Designing a nanobody against the VWFD domain of human Mucin-19

Target sequence: GRCKVEGSSLTTFDGVKYNFPGNCHFLAVHNEDWSISVELRPCPSGQTGTCLNSVTLLLNSSVPVDKYVFNSDGTVTNDKIRNQGYYYSDKIQIFNASSSYLQVETYFHVKLQIQIVPVMQLYVSMPPNQFTDTVGLCGSYNNKAEDDFMSSQNILEKTSQAFANSWEMMSCPKGNPSSCI

Starting nanobody: QVQLVESGGGLVQAGGSLRLSCAASRYTLSDYIMAWFRRAPGKEREFVAAIDEDGSITYYADSVKGRFTISRDHAKNTVSLQMNSLRPEDTAVYYCAIRLVLLRRFSERLADYWGQGTRVTVSA

Folding the sequences together gives this model.
Amino acid sequence: GRCKVEGSSLTTFDGVKYNFPGNCHFLAVHNEDWSISVELRPCPSGQTGTCLNSVTLLLNSSVPVDKYVFNSDGTVTNDKIRNQGYYYSDKIQIFNASSSYLQVETYFHVKLQIQIVPVMQLYVSMPPNQFTDTVGLCGSYNNKAEDDFMSSQNILEKTSQAFANSWEMMSCPKGNPSSCI
Amino acid sequence: QVQLVESGGGLVQAGGSLRLSCAASRYTLSDYIMAWFRRAPGKEREFVAAIDEDGSITYYADSVKGRFTISRDHAKNTVSLQMNSLRPEDTAVYYCAIRLVLLRRFSERLADYWGQGTRVTVSA
Repeated sequence: GRCKVEGSSLTTFDGVKYNFPGNCHFLAVHNEDWSISVELRPCPSGQTGTCLNSVTLLLNSSVPVDKYVFNSDGTVTNDKIRNQGYYYSDKIQIFNASSSYLQVETYFHVKLQIQIVPVMQLYVSMPPNQFTDTVGLCGSYNNKAEDDFMSSQNILEKTSQAFANSWEMMSCPKGNPSSCI
Repeated sequence: QVQLVESGGGLVQAGGSLRLSCAASRYTLSDYIMAWFRRAPGKEREFVAAIDEDGSITYYADSVKGRFTISRDHAKNTVSLQMNSLRPEDTAVYYCAIRLVLLRRFSERLADYWGQGTRVTVSA
């Protein structure tokens, strides 16, 4: 299964679909060794709805922690990346799979496919049975759809809104979406 | 294994001040978001303050804004919490923690490295 972030349409690893027109930064997939977060924003001029504006990948497999920000224009922000288009190390490969897609492959076989054109969309895949303790907007990858709405407070939420909002990151201003930069 | 050690706790009168410090072995704290949490008797752990990796961005719980200041000392590899205008409600065990990510709400579901805690008691 893949976790999908397609504007406000989300699909968990276990296939549960929900709509979340969020604003600002949310934790999508997290464990102690790595983390993926997403930035959701109102779509640009003349368009209603929610757009994915950026994706952040943290790798805690090295010191210092390695941070990659994938921007909606297809650029990647990281202190080791000098040229856009391709980056390779023993931990991660980042390359344009096509004119429309950025591919990210980690040494532990978590993969991100990031559509850039026409709009940013995120697809996360993981090996089955390797990361069953992950948390976030993508739920747990444990073949139990009934616990996919378990919040950050360890509460099984009745609504997708309450579940998804529990993953809001501190960098977002309290109650003021226009100040999320 | 990371060991975080808090210090600076104690007994203080209401209106007084304390400075807590957090030090780590084997980790450079400027590589991480660092946070302070507290646990009052009979209550759940709650967020107090956090500071980003380079110290340029700080976060505070509403209950402590304007009274508490979090800061880093890169040379000493420490993070401090200056607590002014203390109130009896601030009585708690204070913990420092290393964070990969910081949610608006405290979550035990995120794996963290915690210190042992330092006790602060504010008498009326």

The target site combines hydrophobic side chains (Leu27, Val65, Trp167, Met169, Met170), charged ones (Glu32, Glu168, Lys174) and a polar loop from Ser151 to Asn154. The binder reaches it mainly through its CDR3 loop. Numbering is sequential along each chain rather than following an antibody scheme, and every replacement is in the binder. All structures and binding effects here are computed predictions, with nothing measured in a laboratory.

1. Q: What comes of changing aspartate 31 to tyrosine, arginine 104 to asparagine and arginine 105 to asparagine?

A: Predicted affinity holds about level, so the starting design remains the current lead. Position 104 loses its salt bridge to target Glu168. New contacts may compensate: Asn105 hydrogen-bonds to target Ser152 and Ser166, and Tyr31 in CDR1 reaches target Val63.

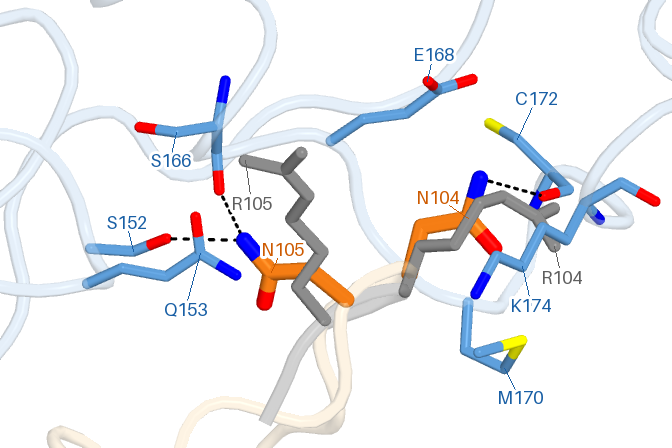
Arginines 104 and 105 to asparagine near target Ser152 and Glu168, with old side chains gray, new ones orange and target residues blue. Throughout, dashed lines are the polar contacts of just the one model drawn; the text follows the consensus of the predictions, so the two can differ.

2. Q: What about leucine 102 to phenylalanine, arginine 105 to leucine and aspartate 112 to isoleucine?

A: The modelled interaction gets stronger, and this becomes the current lead. Phe102 keeps the backbone hydrogen bond with target Met170, and Leu105's backbone bonds to target Gln153. Ile112 rests against target Glu32, where aspartate made no lasting contact. Removing a negative charge near that glutamate may help, though no replacement is tested alone.

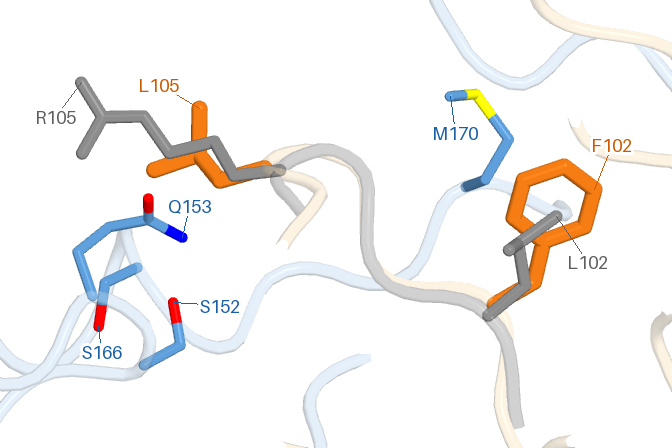
Leucine 102 to phenylalanine and arginine 105 to leucine, beside target Gln153 and Met170.

3. Q: How do isoleucine 33 to glycine, aspartate 54 to serine and arginine 99 to leucine fare?

A: Predicted affinity rises, and all three are carried forward. These positions, one in each CDR, have no steady target contact before or after. The effect may be indirect, since binder Phe106 now meets target Met170 and binder Leu110 meets target Leu27.

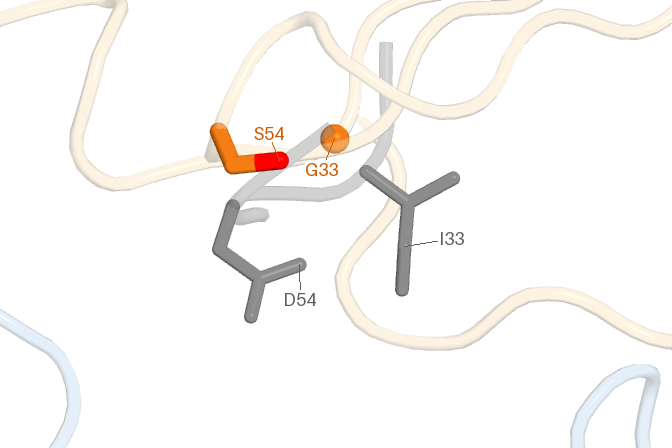
Isoleucine 33 to glycine and aspartate 54 to serine, with no target residue near enough to draw.

4. Q: Does returning leucine 105 to arginine matter?

A: The score is about the same, and the current lead stays. Either residue bonds to target Gln153 through its backbone, which may explain the tolerance.

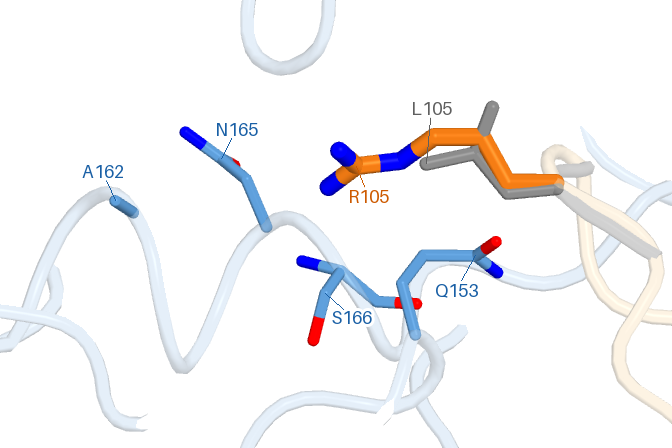
Leucine 105 to arginine, near target Gln153 and Ser166.

5. Q: What follows from phenylalanine 102 to leucine, leucine 105 to glycine and isoleucine 112 to lysine?

A: This variant is expected to be a much weaker binder. Lys112 gains a salt bridge to target Asp33, but Gly105 only grazes target Gln153, and binder Leu100 leaves target Val65. Glycine's flexibility may also loosen the loop.

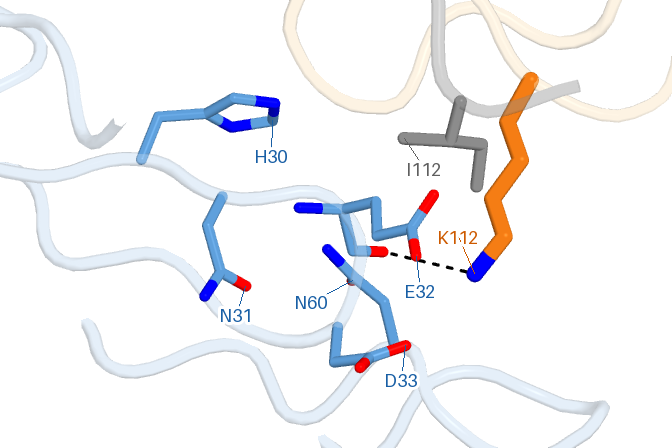
Isoleucine 112 to lysine, near target Glu32 and Asp33.

6. Q: And arginine 104 to phenylalanine, serine 107 to alanine and arginine 109 to histidine?

A: Predicted affinity falls sharply. Phe104 lies broadly across the target but cannot form the salt bridge to its Glu168. Ala107 and His109 lose the hydrogen bonds to target Ser151, Ser152 and Asn154, and the added packing apparently cannot make up for these losses.

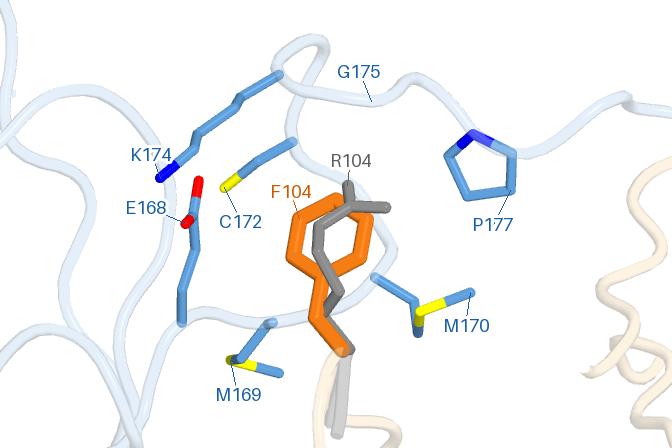
Arginine 104 to phenylalanine, beside target Glu168, Met170 and Lys174.

7. Q: What does phenylalanine 106 to methionine do?

A: The modelled interaction is essentially unchanged, and phenylalanine stays. The backbone bond to target Gln153 goes, but methionine still touches target Met170, so another hydrophobic side chain seems adequate.

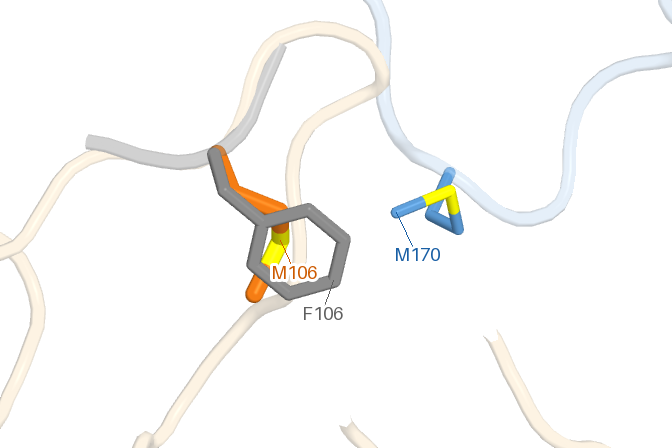
Phenylalanine 106 to methionine, beside target Met170.

8. Q: What happens with aspartate 52 to asparagine, leucine 99 to serine and leucine 110 to isoleucine?

A: The combination is computed to be unfavorable. Ile110 keeps contact with target His30 but not target Leu27. Positions 52 and 99 have no lasting target contact in either form, so the contacts leave the cause unclear.

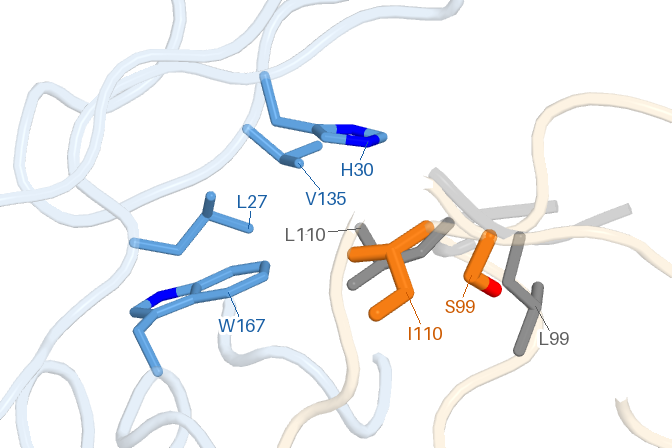
Leucine 110 to isoleucine and leucine 99 to serine, with target Leu27 and His30.

9. Q: How about leucine 100 to glutamine, phenylalanine 106 to leucine and leucine 110 to methionine?

A: The result is far inferior by the score. Leu106 preserves its position's contacts, while Met110 loses target Leu27. Gln100 bonds to the backbone of target Asn31 but gives up target Val65, and a polar amide may suit this partly hydrophobic patch poorly.

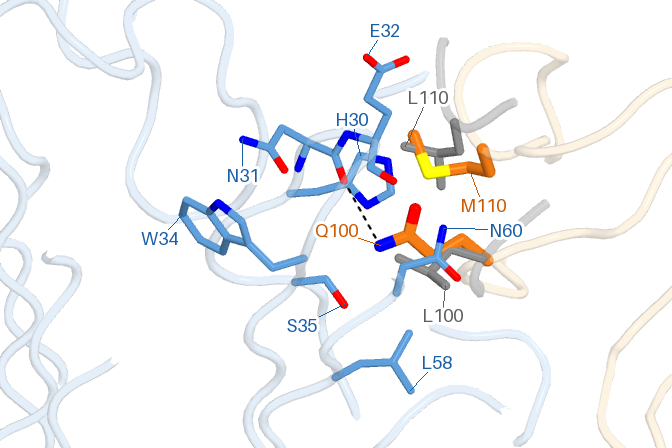
Leucine 100 to glutamine and leucine 110 to methionine, near target His30, Asn31 and Leu58.

10. Q: What results from leucine 100 to proline, leucine 105 to proline and isoleucine 112 to lysine?

A: The modelled interaction gets far weaker. The binder cannot be placed reliably, so there are no contacts to interpret. Proline restricts the backbone and lacks an amide hydrogen, so it may distort CDR3.

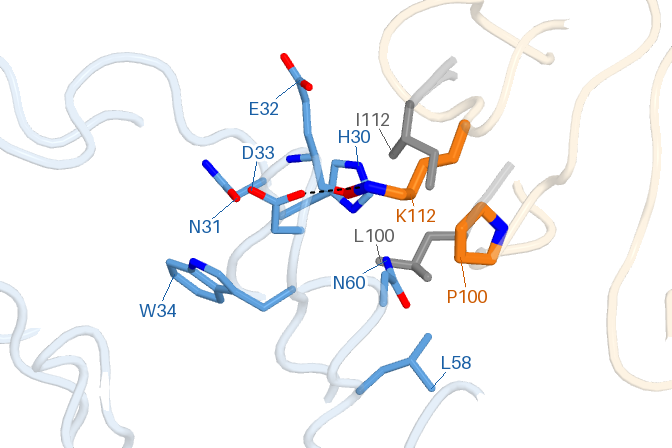
Leucine 100 to proline and isoleucine 112 to lysine, with target His30, Glu32 and Asn60.

11. Q: What if step 2 is reversed, with phenylalanine 102 to leucine, leucine 105 to arginine and isoleucine 112 to aspartate?

A: Predicted affinity falls. Leu102 still holds target Met170, but Arg105 lacks the backbone bond to target Gln153. Asp112 trades contact with target Glu32 for a hydrogen bond to target His30, possibly at the cost of repulsion from that glutamate.

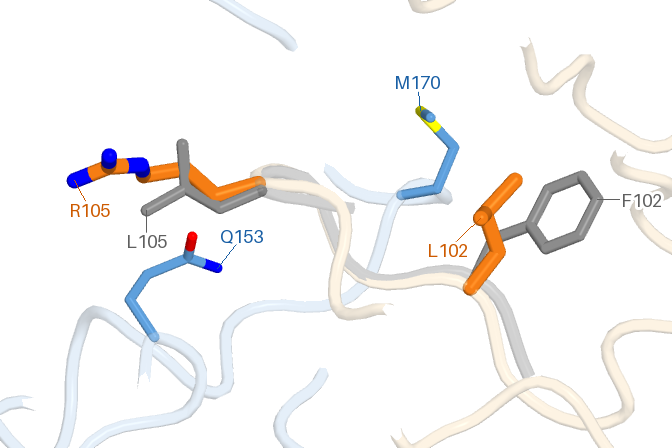
Phenylalanine 102 to leucine and leucine 105 to arginine, beside target Gln153 and Met170.

12. Q: What is the effect of arginine 109 to asparagine?

A: It is computed to be strongly unfavorable. Asparagine still hydrogen-bonds to target Asn154, but reaches neither target Val135 nor the backbone of target Ser151. This lone replacement suggests that arginine's length and hydrogen-bond donors matter here.

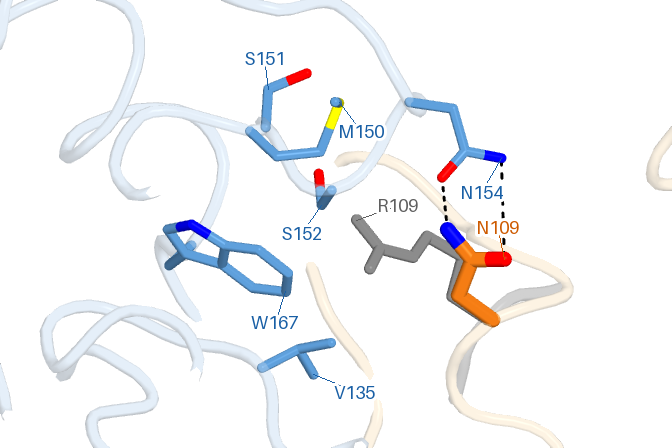
Arginine 109 to asparagine, near target Val135, Ser151 and Asn154.

13. Q: Where do valine 101 to tyrosine, arginine 104 to leucine and isoleucine 112 to lysine take the design?

A: It is expected to be a far weaker binder. Tyr101 gains hydrogen bonds to target His30, Ser35 and Asn60 but leaves target Met169. Lys112 forms a salt bridge with target Glu32, while Leu104 forfeits the one with target Glu168. Tyrosine's bulk may crowd its neighbors, as binder Tyr32 and Leu100 both lose target Val65.

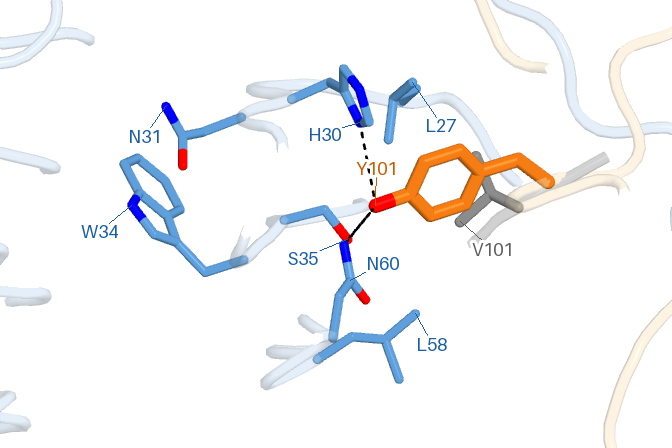
Valine 101 to tyrosine, among target Leu27, His30, Ser35 and Asn60.

14. Q: What about glycine 33 to isoleucine, serine 54 to aspartate and phenylalanine 102 to leucine?

A: Predicted affinity hardly moves, and the current lead stands. Positions 33 and 54 still make no steady contact, and Leu102 keeps the backbone bond with target Met170. With step 4, this hints that Ile112 and Leu99 drive the earlier gains, though neither is isolated.

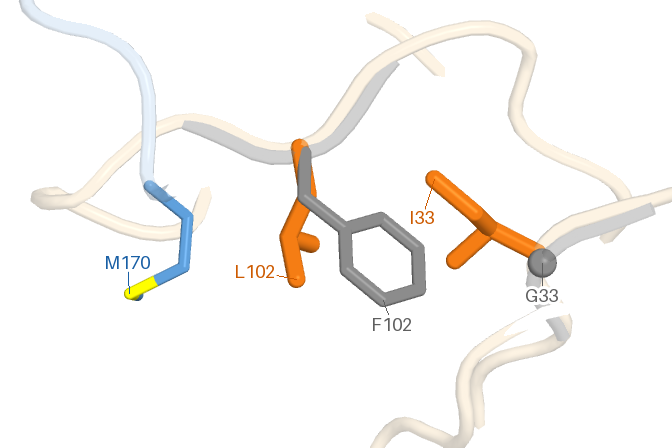
Phenylalanine 102 to leucine and glycine 33 to isoleucine, with target Met170.

15. Q: How do glycine 33 to isoleucine, phenylalanine 102 to leucine and leucine 105 to aspartate compare?

A: They are roughly neutral by the score and are not kept. Contacts at 33 and 102 are unchanged. Asp105 hydrogen-bonds to target Ser152 and Gln153, perhaps offsetting the lost backbone bonds to that glutamine.

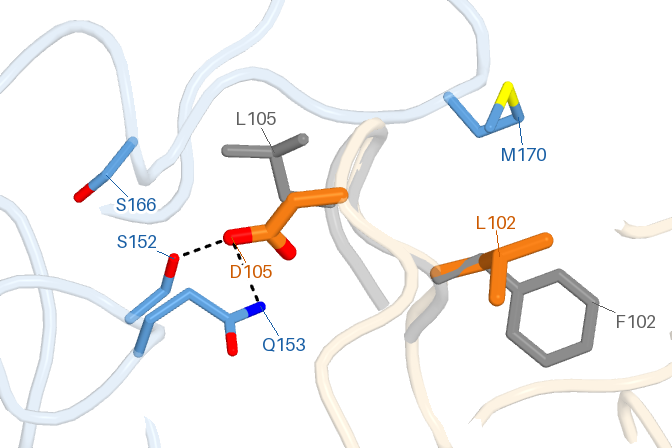
Leucine 105 to aspartate and phenylalanine 102 to leucine, near target Ser152, Gln153 and Met170.

16. Q: What does leucine 110 to isoleucine do alone?

A: The modelled interaction gets stronger, giving a new current lead. Ile110 loses target Leu27 but adds a backbone hydrogen bond to target His30, and binder Arg109 gains one to the backbone of target Met150. Branching nearer the backbone may settle the loop. The decline in step 8 therefore probably involves Asn52 or Ser99.

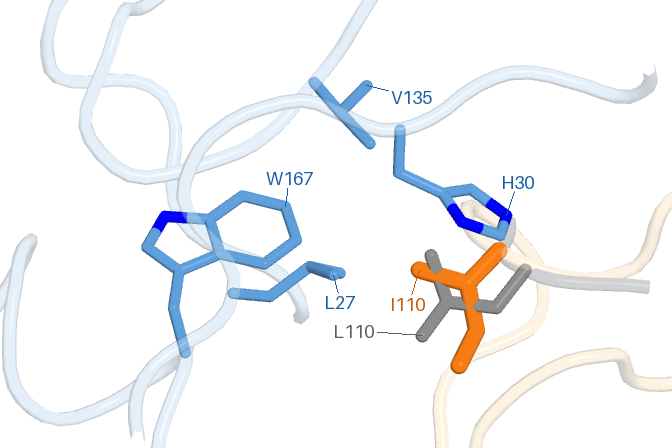
Leucine 110 to isoleucine, near target Leu27, His30 and Trp167.

17. Q: With Ile110 in place, what comes of phenylalanine 102 to leucine, leucine 105 to arginine and isoleucine 112 to aspartate?

A: Predicted affinity falls steeply. Positions 102 and 105 keep their backbone bonds. Asp112 again swaps target Glu32 for target His30, and binder Leu100 loses contact with that histidine, suggesting that aspartate disturbs this corner.

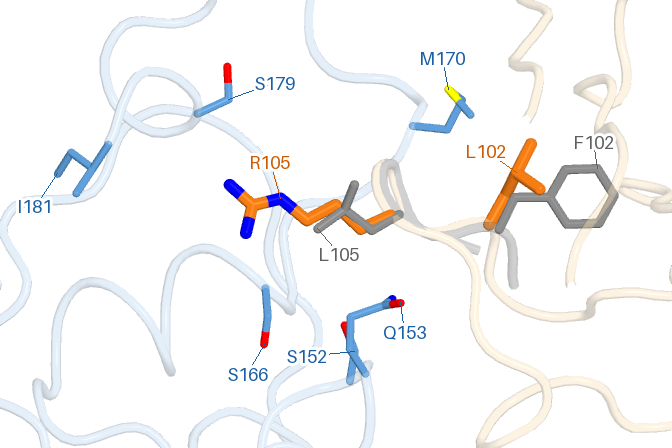
Leucine 105 to arginine and phenylalanine 102 to leucine, with target Gln153, Ser166 and Met170.

The best design overall comes from step 16 and is expected to be a much stronger binder than the start. It carries Gly33, Ser54, Leu99, Phe102, Leu105, Ile110 and Ile112.

Final nanobody: QVQLVESGGGLVQAGGSLRLSCAASRYTLSDYGMAWFRRAPGKEREFVAAIDESGSITYYADSVKGRFTISRDHAKNTVSLQMNSLRPEDTAVYYCAILLVFLRLFSERIAIYWGQGTRVTVSA

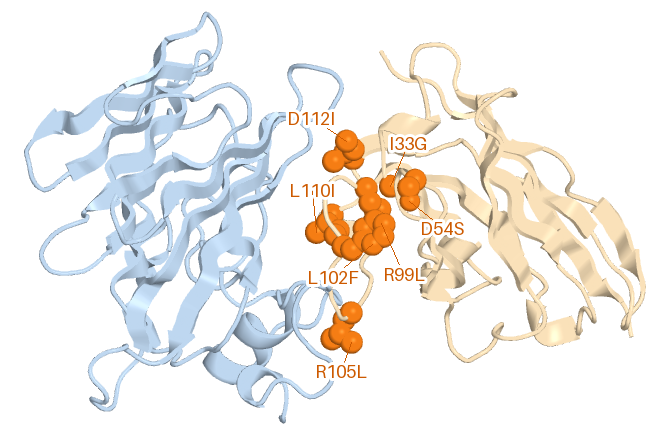
The whole final complex, with the target pale blue, the binder pale orange and side chains that differ from the start as orange spheres.

For this target, the predictions favor a CDR3 that combines hydrophobic packing with backbone hydrogen bonds. Aliphatic side chains at binder positions 100, 101 and 103 cover the target's Leu27, His30, Trp167 and Met169, while the backbones of 102 and 104 pair with target Met170 and Glu168. The clearest preferences are arginine at 109, reaching into the target's polar loop, and isoleucine at 110, against target His30. Leucine at 99, arginine at 104 and isoleucine at 112 also appear favored, on evidence from combined replacements only. Position 102 accepts leucine or phenylalanine, 106 accepts phenylalanine or methionine, and 105 tolerates leucine or either charge.

The predictions argue against shortening Arg109. They also disfavor the combinations carrying a charge at 112, glycine or proline at 105, glutamine or proline at 100, or tyrosine at 101, even where these bring new hydrogen bonds or salt bridges.